Tuning a minibinder against a bacterial nucleotidyltransferase domain

A phenylalanine, set beside a leucine near the start of a helix, was the most distinctive residue of the site. Further along that helix lay alanines, a glycine and a pair of acidic side chains, with a proline-rich loop nearby. The target was a nucleotidyltransferase domain-containing protein from a Solirubrobacterales bacterium, and the binder was a helical minibinder of 91 residues. All structures and binding effects here were computed, not measured in a laboratory.

Target sequence: MPPEEKYAALHELAERGREIERRRGPDPYPSPTGPPPNLTELRRRRDEIAQVAARHRVGTVWIFGSVARGDARPDTDLDVLVDLGERGTLFDQAALQGSLEDLLGCPVPVISTGGLRQARAETRERIEREAVRL

Starting binder: SEEREAQLRVEMGEAHDQEPPDIERLRSLIRQVASPRHRFYRVLAAKTQLEEEGKPEFAARMAAFLAELAATDPDVARVREQHEAHEARRQ

A model of the two together, with the target as the first chain:
């Protein structure tokens, strides 16, 4: 495809995307832009978080990173570690991330204990030391 | 609805587990997910898992699908940009 035709095609795709958005109305799952909750707030909402995790076949949720250390800034993520067990997949992990972001209103990157085992030893040990079980 | 989302998740797993993986079925199921952010996460998960399973030709088809979604939905494009920025910070 010649470059000028490629540019026109990309423009048309972008315009169609804007048109689809207008027809859809408000996004029921807006992008998460809020600050992360602190540990006290997360513990208060423990049952709510556990119900979301259970829908995705996840039983154990840990918090790590700046929220776990108590030094989170308003623009930081809520870092979550989960155990997917034998049956959980990356689809369960991806679904949980989206659902927790919907629930909490902030970015919630999720990693699994399986993924952590493949990390460099220094990173794994640091996360294991700072992780707080909800 | 939660029931619909749970059913889609089951069907996505089944399509992924086929030999060969049913990429067209995965694309169709992912398009049915209501949230653009959730669609992005599902495509990324499929791509990543296929790469980890040593199936790069199928992972490439999921990457192409992600490019298509981002081109037609600015919320998916924004989520992808945010994801890339997060990954850059984590590196």
């Amino acid at each position: 495809m010649p470059p000028e035709e490629k540019y026109a095609a990309l423009h048309e795709l972008a315009e169609r995307g804007r048109e689809i958005e207008r027809r859809r109305g408000p996004d029921p799952y807006p992008s998460p832009t809020g600050p992360p909750p602190n540990l006290t707030e997360l513990r208060r909402r423990r049952d709510e978080i556990a119900q979301v995790a259970a829908r995705h076949r996840v039983g154990t949720v840990w918090i790590f990173g700046s929220v776990a250390r108590g030094d989170a800034r308003p623009d930081t993520d809520l870092d979550v570690l989960v155990d997917l067990g034998e049956r959980g997949t990356l689809f369960d992990q991806a679904a949980l991330q989206g659902s927790l972001e919907d629930l909490l209103g902030c970015p919630v990157p999720v990693i699994s204990t399986g993924g952590l085992r493949q990390a460099r030893a220094e990173t794994r040990e640091r996360i294991e030391r700072e992780a707080v079980r909800l | 609805s939660e029931e619909r989302e749970a059913q889609l998740r089951v069907e996505m797993g089944e399509a992924h587990d086929q030999e060969p993986p049913d990429i067209e079925r995965l694309r169709s199921l992912i398009r049915q997910v209501a949230s653009p952010r959730h669609r992005f996460y599902r495509v990324l998960a499929a791509k990543t898992q296929l790469e980890e399973e040593g199936k790069p030709e199928f992972a490439a088809r999921m990457a192409a699908f992600l490019a298509e979604l981002a081109a037609t939905d600015p919320d998916v494009a924004r989520v992808r940009e945010q994801h890339e920025a997060h990954e850059a910070r984590r590196q």

At the outset, the binder's third helix lay along the target helix, from L90 and F91 to E101 and D102. Its first helix reached target R55 and D92, and its fifth reached target D77. Each mutant was made from the working design, meaning the best so far, and compared with it. Mutated positions always belong to the binder.

The binder was first altered by H to W at position 16, R to M at 37 and E to V at 52. Its predicted grip was thereby greatly loosened, and the starting design stayed. Binder R37 had hydrogen-bonded to the backbone of target Y29, P30 and G98 and formed salt bridges with E101 and D102, none of which a methionine side chain can do. The mutant could not be placed reliably, however, and the larger ring at 16, next to target F91, may also have mattered.

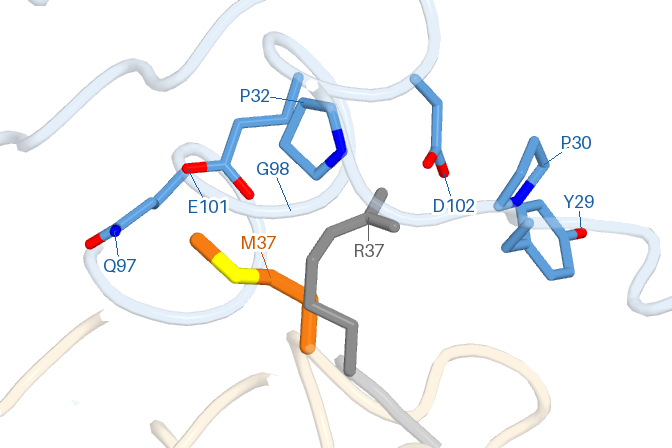
R to M at 37, overlaid on the earlier pose near target Y29, E101 and D102, with the old side chain gray, the new one orange and target residues blue. Throughout, dashed lines are the polar contacts of just the one model drawn; only those that persist from model to model count as bonds in the text.

The next mutant carried H to S at position 38, Y to N at 41, R to I at 42 and Q to N at 49. It was classed as neutral for predicted affinity and was not kept. Binder Y41 had covered target A94, Q97, G98 and E101, whereas asparagine reached only A94. Serine bonded to the backbone of target A95 instead of G98 and D102, isoleucine moved from A95 to F91, and N49 only grazed L90. The binder shifted, bringing its R9 against target H56 and F91, which perhaps offset the losses.

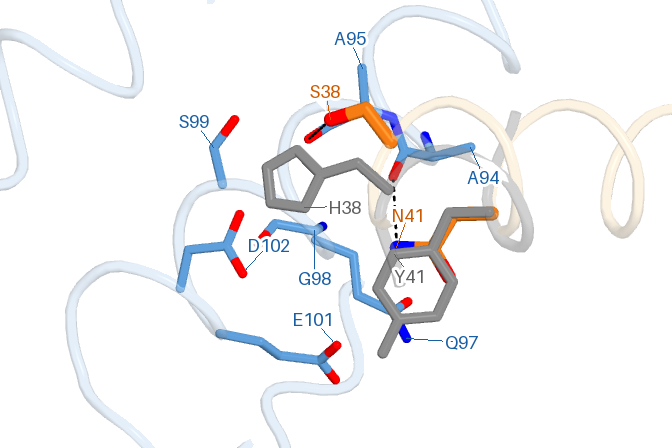
Y to N at 41 and H to S at 38, near target A94, A95 and G98.

Introduced into the working design, K to R at position 47, T to E at 72 and R to E at 78 produced a large loss in predicted binding. Binder T72 had rested on target L13, an awkward neighbor for a charge. The other two positions had made little or no contact, so the cause remained uncertain.

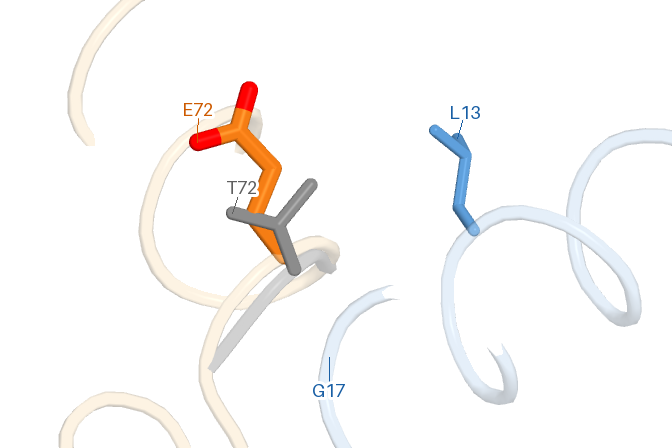
T to E at 72, overlaid on the earlier pose near target L13 and G17.

The binder then received R to L at position 37, Y to M at 41, P to T at 74 and H to A at 86. Its modelled hold weakened sharply. The new side chains could not reproduce the salt bridges of binder R37, the hydrogen bonds from Y41 to target Q97 and E101, or the bond from H86 to target D77.

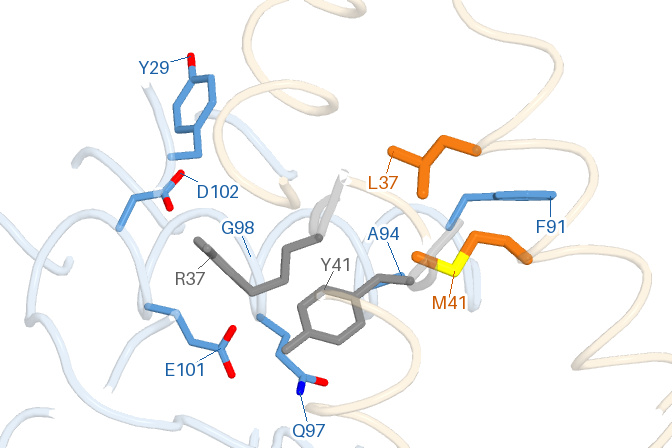
R to L at 37 and Y to M at 41, overlaid on the earlier pose near target Q97, E101 and D102.

A mutant with Y to F at position 41, T to A at 48, E to D at 52 and D to F at 73 was classed as strongly reducing predicted affinity. Phenylalanine lacked the hydroxyl that could bond to target Q97 and E101, and alanine offered less surface to target L90. Since Y41 had already been replaced once without a net cost, the hydroxyl alone was a doubtful explanation.

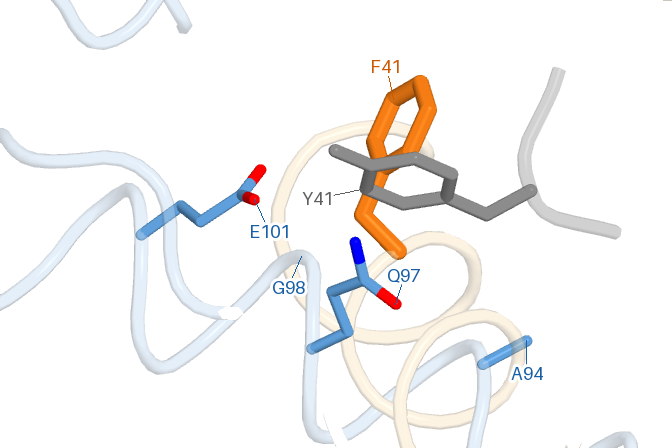
Y to F at 41, overlaid on the earlier pose near target Q97 and E101.

In the working design, E to P at position 2, R to N at 9, R to A at 37 and R to F at 42 brought a steep fall in computed binding. Together they removed the salt bridges from binder E2 to target R55, from R9 to D92, and from R37 to E101 and D102. Both ends of the target helix probably lost their anchoring.

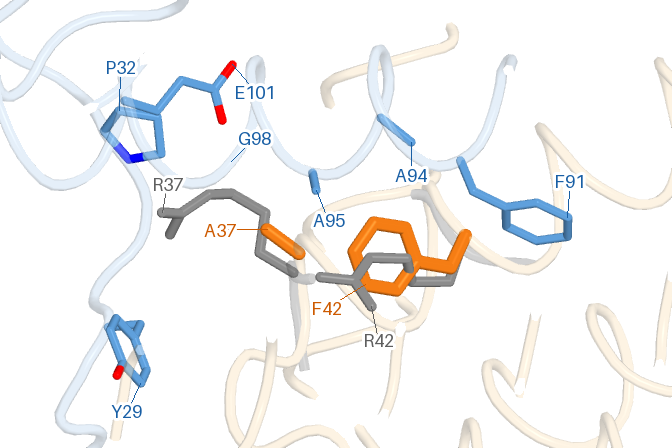
R to A at 37 and R to F at 42, overlaid on the earlier pose near target F91, A95 and E101.

The binder was altered by R to Q at position 9, H to I at 38, Y to D at 41 and T to V at 48. Its predicted grip became much looser. Glutamine had no charge to pair with target D92, isoleucine could not hydrogen-bond to target D102 as histidine had, and aspartate would have brought a negative charge toward target E101.

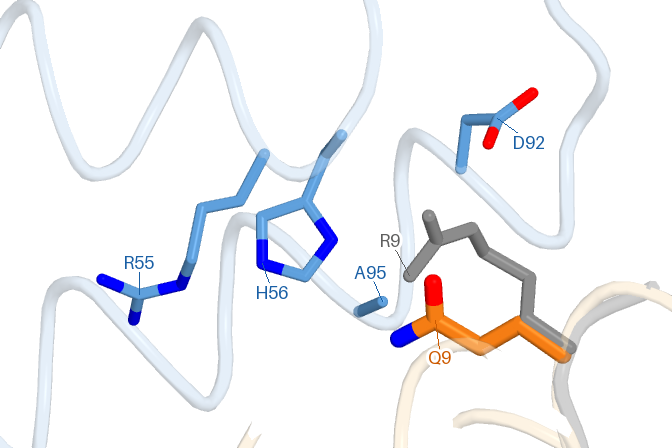
R to Q at 9, overlaid on the earlier pose near target R55 and D92.

The combination of R to T at position 37, P to Q at 74 and V to T at 79 was classed as much lower in predicted affinity. Binder P74 and V79 had merely brushed target E21 and S31. Suspicion therefore fell on position 37, where threonine was short, uncharged and unlikely to span the target's loop and helix.

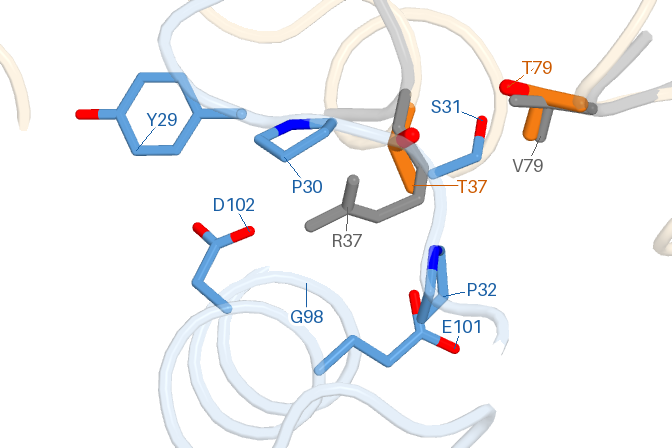
R to T at 37 and V to T at 79, overlaid on the earlier pose near target S31, E101 and D102.

Placed in the working design, A to I at position 46, P to N at 74 and R to H at 89 caused a large predicted loss of binding. Binder A46 already touched target F91, so a branched side chain may have crowded the ring. Histidine was also a poor substitute in the salt bridge to target D77.

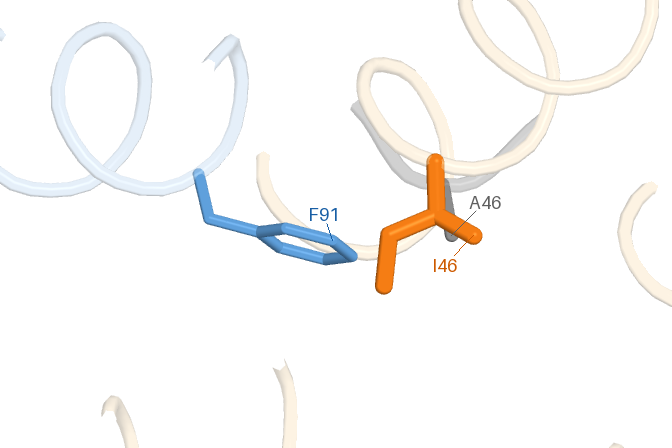
A to I at 46, overlaid on the earlier pose near target F91.

The binder next took S to Y at position 35, T to Q at 48 and Q to N at 49. Its computed hold slackened greatly. Binder S35 had sat against target Y29, perhaps with no room for another ring, while T48 and Q49 had touched target L90. Asparagine at 49 had appeared in the neutral mutant, making the other two mutations likelier causes.

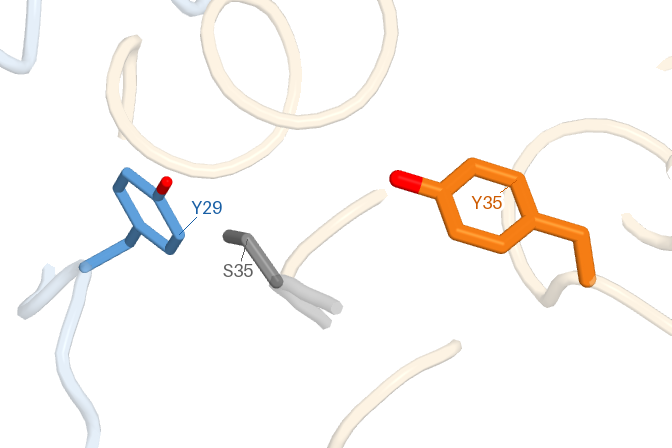
S to Y at 35, overlaid on the earlier pose near target Y29.

A mutant with V to T at position 10, M to Q at 12 and S to N at 35 was classed as enhancing predicted affinity, and became the working design. Asparagine kept the contact with target Y29, and neither T10 nor Q12 touched the target steadily. Binder P36 settled against Y29 and binder Q82 bonded to target S31, although R37 lost its backbone bonds to Y29 and P30. These mixed changes did not clearly explain the gain.

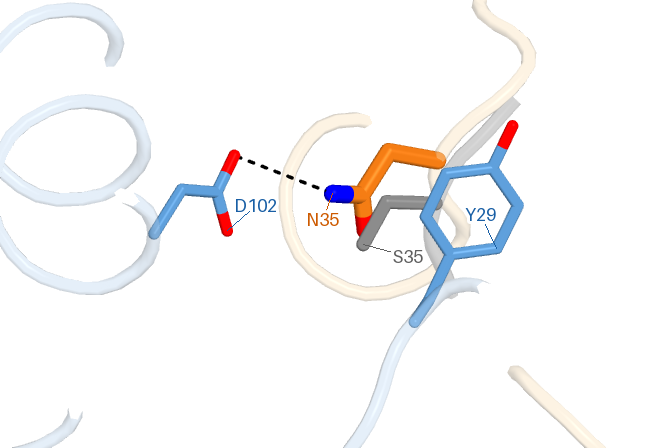
S to N at 35, near target Y29 and D102.

Introduced into this design, E to D at position 2, R to L at 37, H to Y at 38 and A to W at 46 produced a large loss in predicted binding. Leucine again removed the charge facing target E101 and D102. The bigger rings at 38 and 46 may also have pushed the helices apart at target G98 and F91.

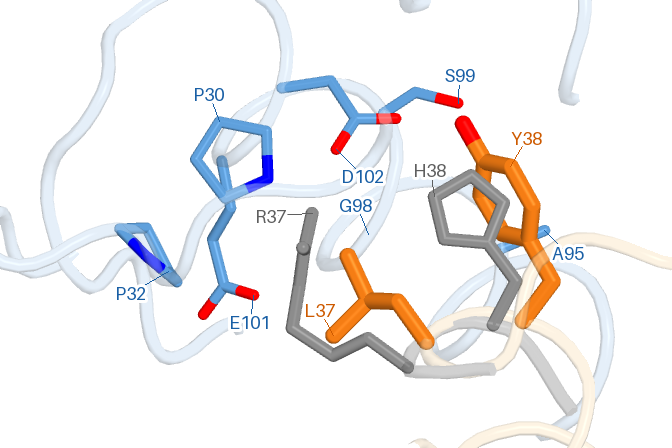
R to L at 37 and H to Y at 38, overlaid on the earlier pose near target G98, E101 and D102.

The binder was altered by N to V at position 35, H to Y at 38, Y to Q at 41 and R to K at 90. Its modelled grip was far weaker. Tyrosine again took the close position against target G98, and glutamine gave up the ring lying over Q97 and E101. Lysine kept the charge of binder R90, though perhaps not its bridges to target D77 and D79.

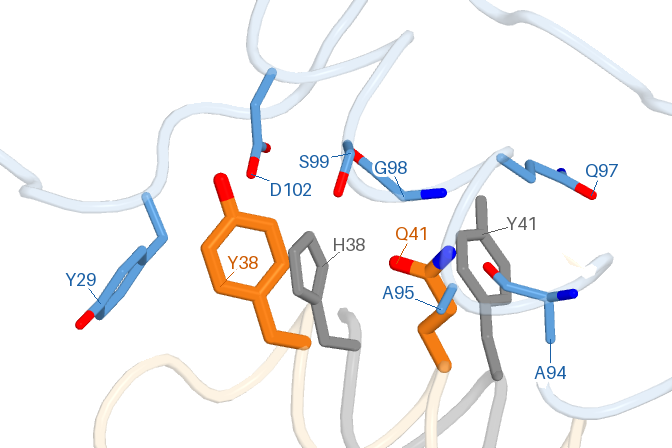
H to Y at 38 and Y to Q at 41, overlaid on the earlier pose near target Q97, G98 and D102.

Another mutant combined N to L at position 35, R to K at 37, Y to F at 41 and Q to M at 82. Its predicted affinity was classed as greatly reduced. Lysine preserved the charge but lacked arginine's broad hydrogen-bonding head for target G98, E101 and D102. The tyrosine hydroxyl and the bond to target S31 went too, so arginine's shape was not tested alone.

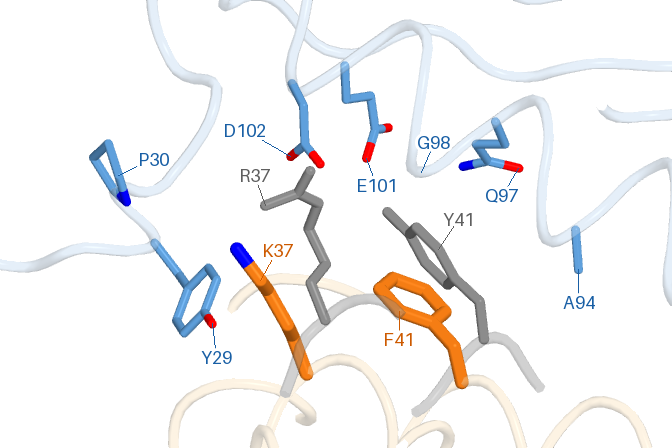
R to K at 37 and Y to F at 41, overlaid on the earlier pose near target G98, E101 and D102.

Added to the working design, R to Q at position 42, A to G at 46, E to N at 52 and E to R at 81 produced a large gain in predicted binding, and all were carried forward. Binder R42 had only skimmed target F91 and A95, whereas glutamine lay against F91 and A94 and hydrogen-bonded to the F91 backbone. Glycine made less contact but may have left the ring more room, and N52 and R81 had no steady partners. Binder R9 closed onto target F91 and D92, and T10 bonded to target R57, while H38 traded its bonds to G98 and D102 for bonds to A95 and S99. A closer fit around F91 was a plausible reason, though no mutation could be credited alone.

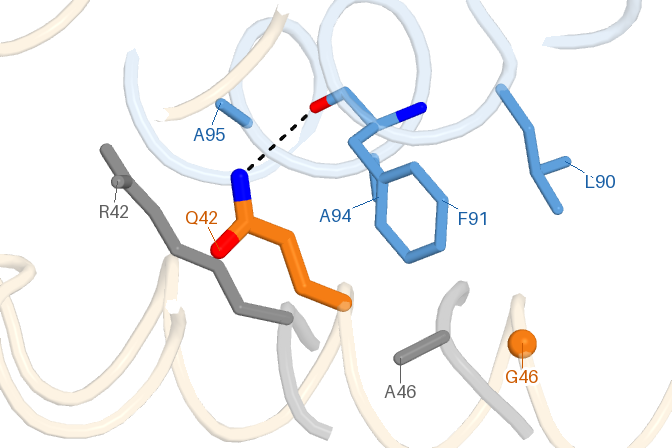
R to Q at 42 and A to G at 46, near target L90, F91 and A94.

That binder was altered by A to G at position 6, R to W at 9 and H to Y at 86. Its predicted hold loosened drastically. Binder R9 had bonded to the backbone of target R55, lain against H56 and F91, and paired with D92. Tryptophan offered bulk without the charge, and tyrosine may have disturbed the contacts with target D77 and P107.

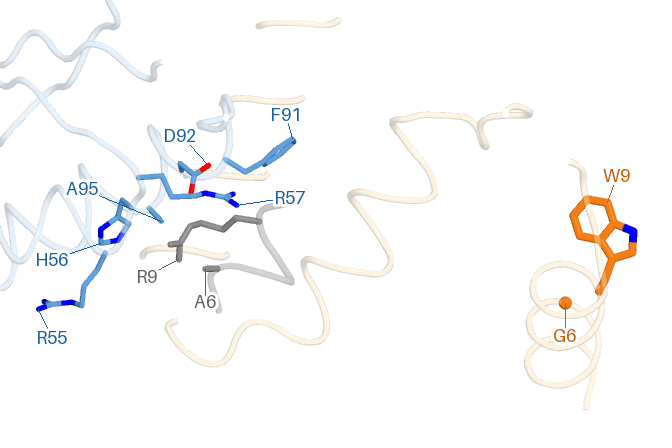
R to W at 9 and A to G at 6, overlaid on the earlier pose near target R55, F91 and D92.

A mutant with R to K at position 9, D to P at 75 and R to L at 90 was classed as far lower in computed affinity. Lysine might have paired with target D92 without also reaching the R55 backbone. Proline removed a repulsion from target D27 but risked distorting the fifth helix, and leucine gave up the salt bridge to target D77.

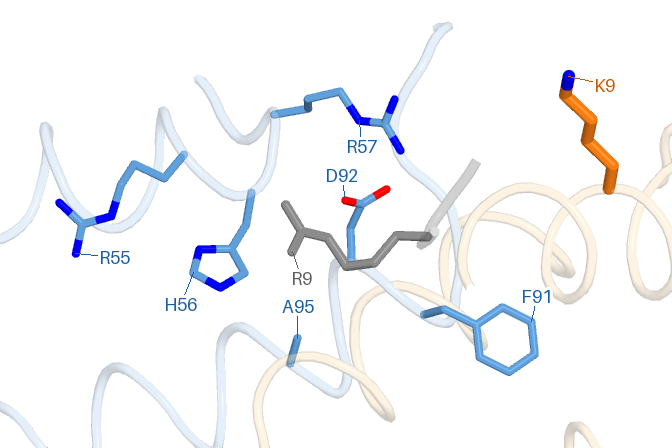
R to K at 9, overlaid on the earlier pose near target R55 and D92.

In the working design, L to G at position 26, Q to T at 49 and Q to K at 82 gave a large drop in predicted binding. Binder L26 had touched target F91, so glycine removed a hydrophobic contact and may have destabilized the second helix. The other mutations changed side chains resting on target L90 and S31.

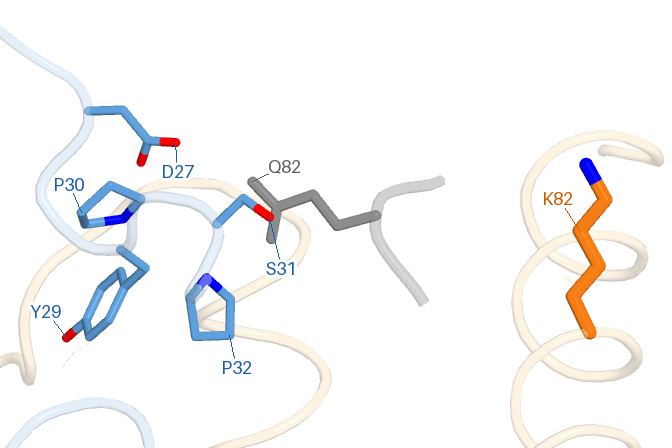
Q to K at 82, overlaid on the earlier pose near target D27, Y29 and S31.

The binder was also altered by Q to K at position 12, G to Y at 13, L to E at 26 and P to H at 36. Its expected grip was greatly weakened. The first three positions bordered target F91, and charges and a bulky ring probably suited that hydrophobic spot poorly. Histidine replaced the proline lying against target Y29.

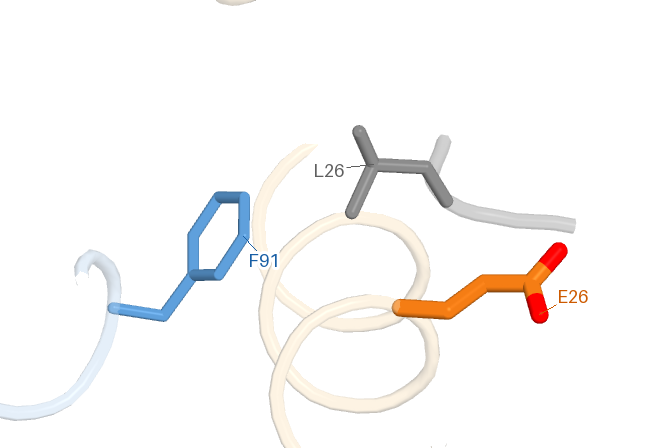
L to E at 26, overlaid on the earlier pose near target F91.

The best design thus carried T10, Q12, N35, Q42, G46, N52 and R81. It was predicted to bind far better than the start, with a confidently modelled interface.

Final binder: SEEREAQLRTEQGEAHDQEPPDIERLRSLIRQVANPRHRFYQVLAGKTQLENEGKPEFAARMAAFLAELAATDPDVARVRRQHEAHEARRQ

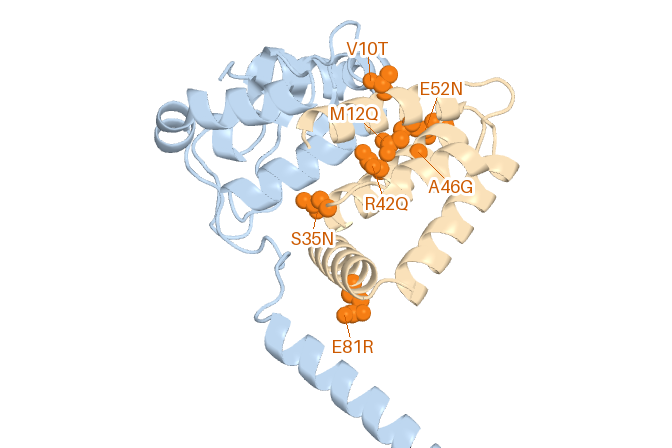
The whole final complex, with the target pale blue, the binder pale orange and side chains that differ from the start as orange spheres.

The predictions favored an arginine at each end of the target helix: binder R9 against target D92 and the R55 backbone, and binder R37 between target D102 and the backbone of Y29 and P30. Every mutant that replaced either fared much worse, even with lysine, although other mutations always came along. Between these anchors they favored enclosing target F91 with binder Q12, H16, L26 and Q42, keeping position 46 small, and covering target L90 with A45 and Q49.

Along target A94 to E101, binder H38 and Y41 supplied close contact and hydrogen bonds, though smaller polar residues were tolerated in one shifted pose. At the edges, the preferred design had binder N35 and P36 against target Y29, E2 paired with target R55, and H86 and R90 on target D77. The predictions argued against losing either anchoring arginine, against large side chains at 35, 38 or 46, and against crowding F91 or removing the leucine beside it.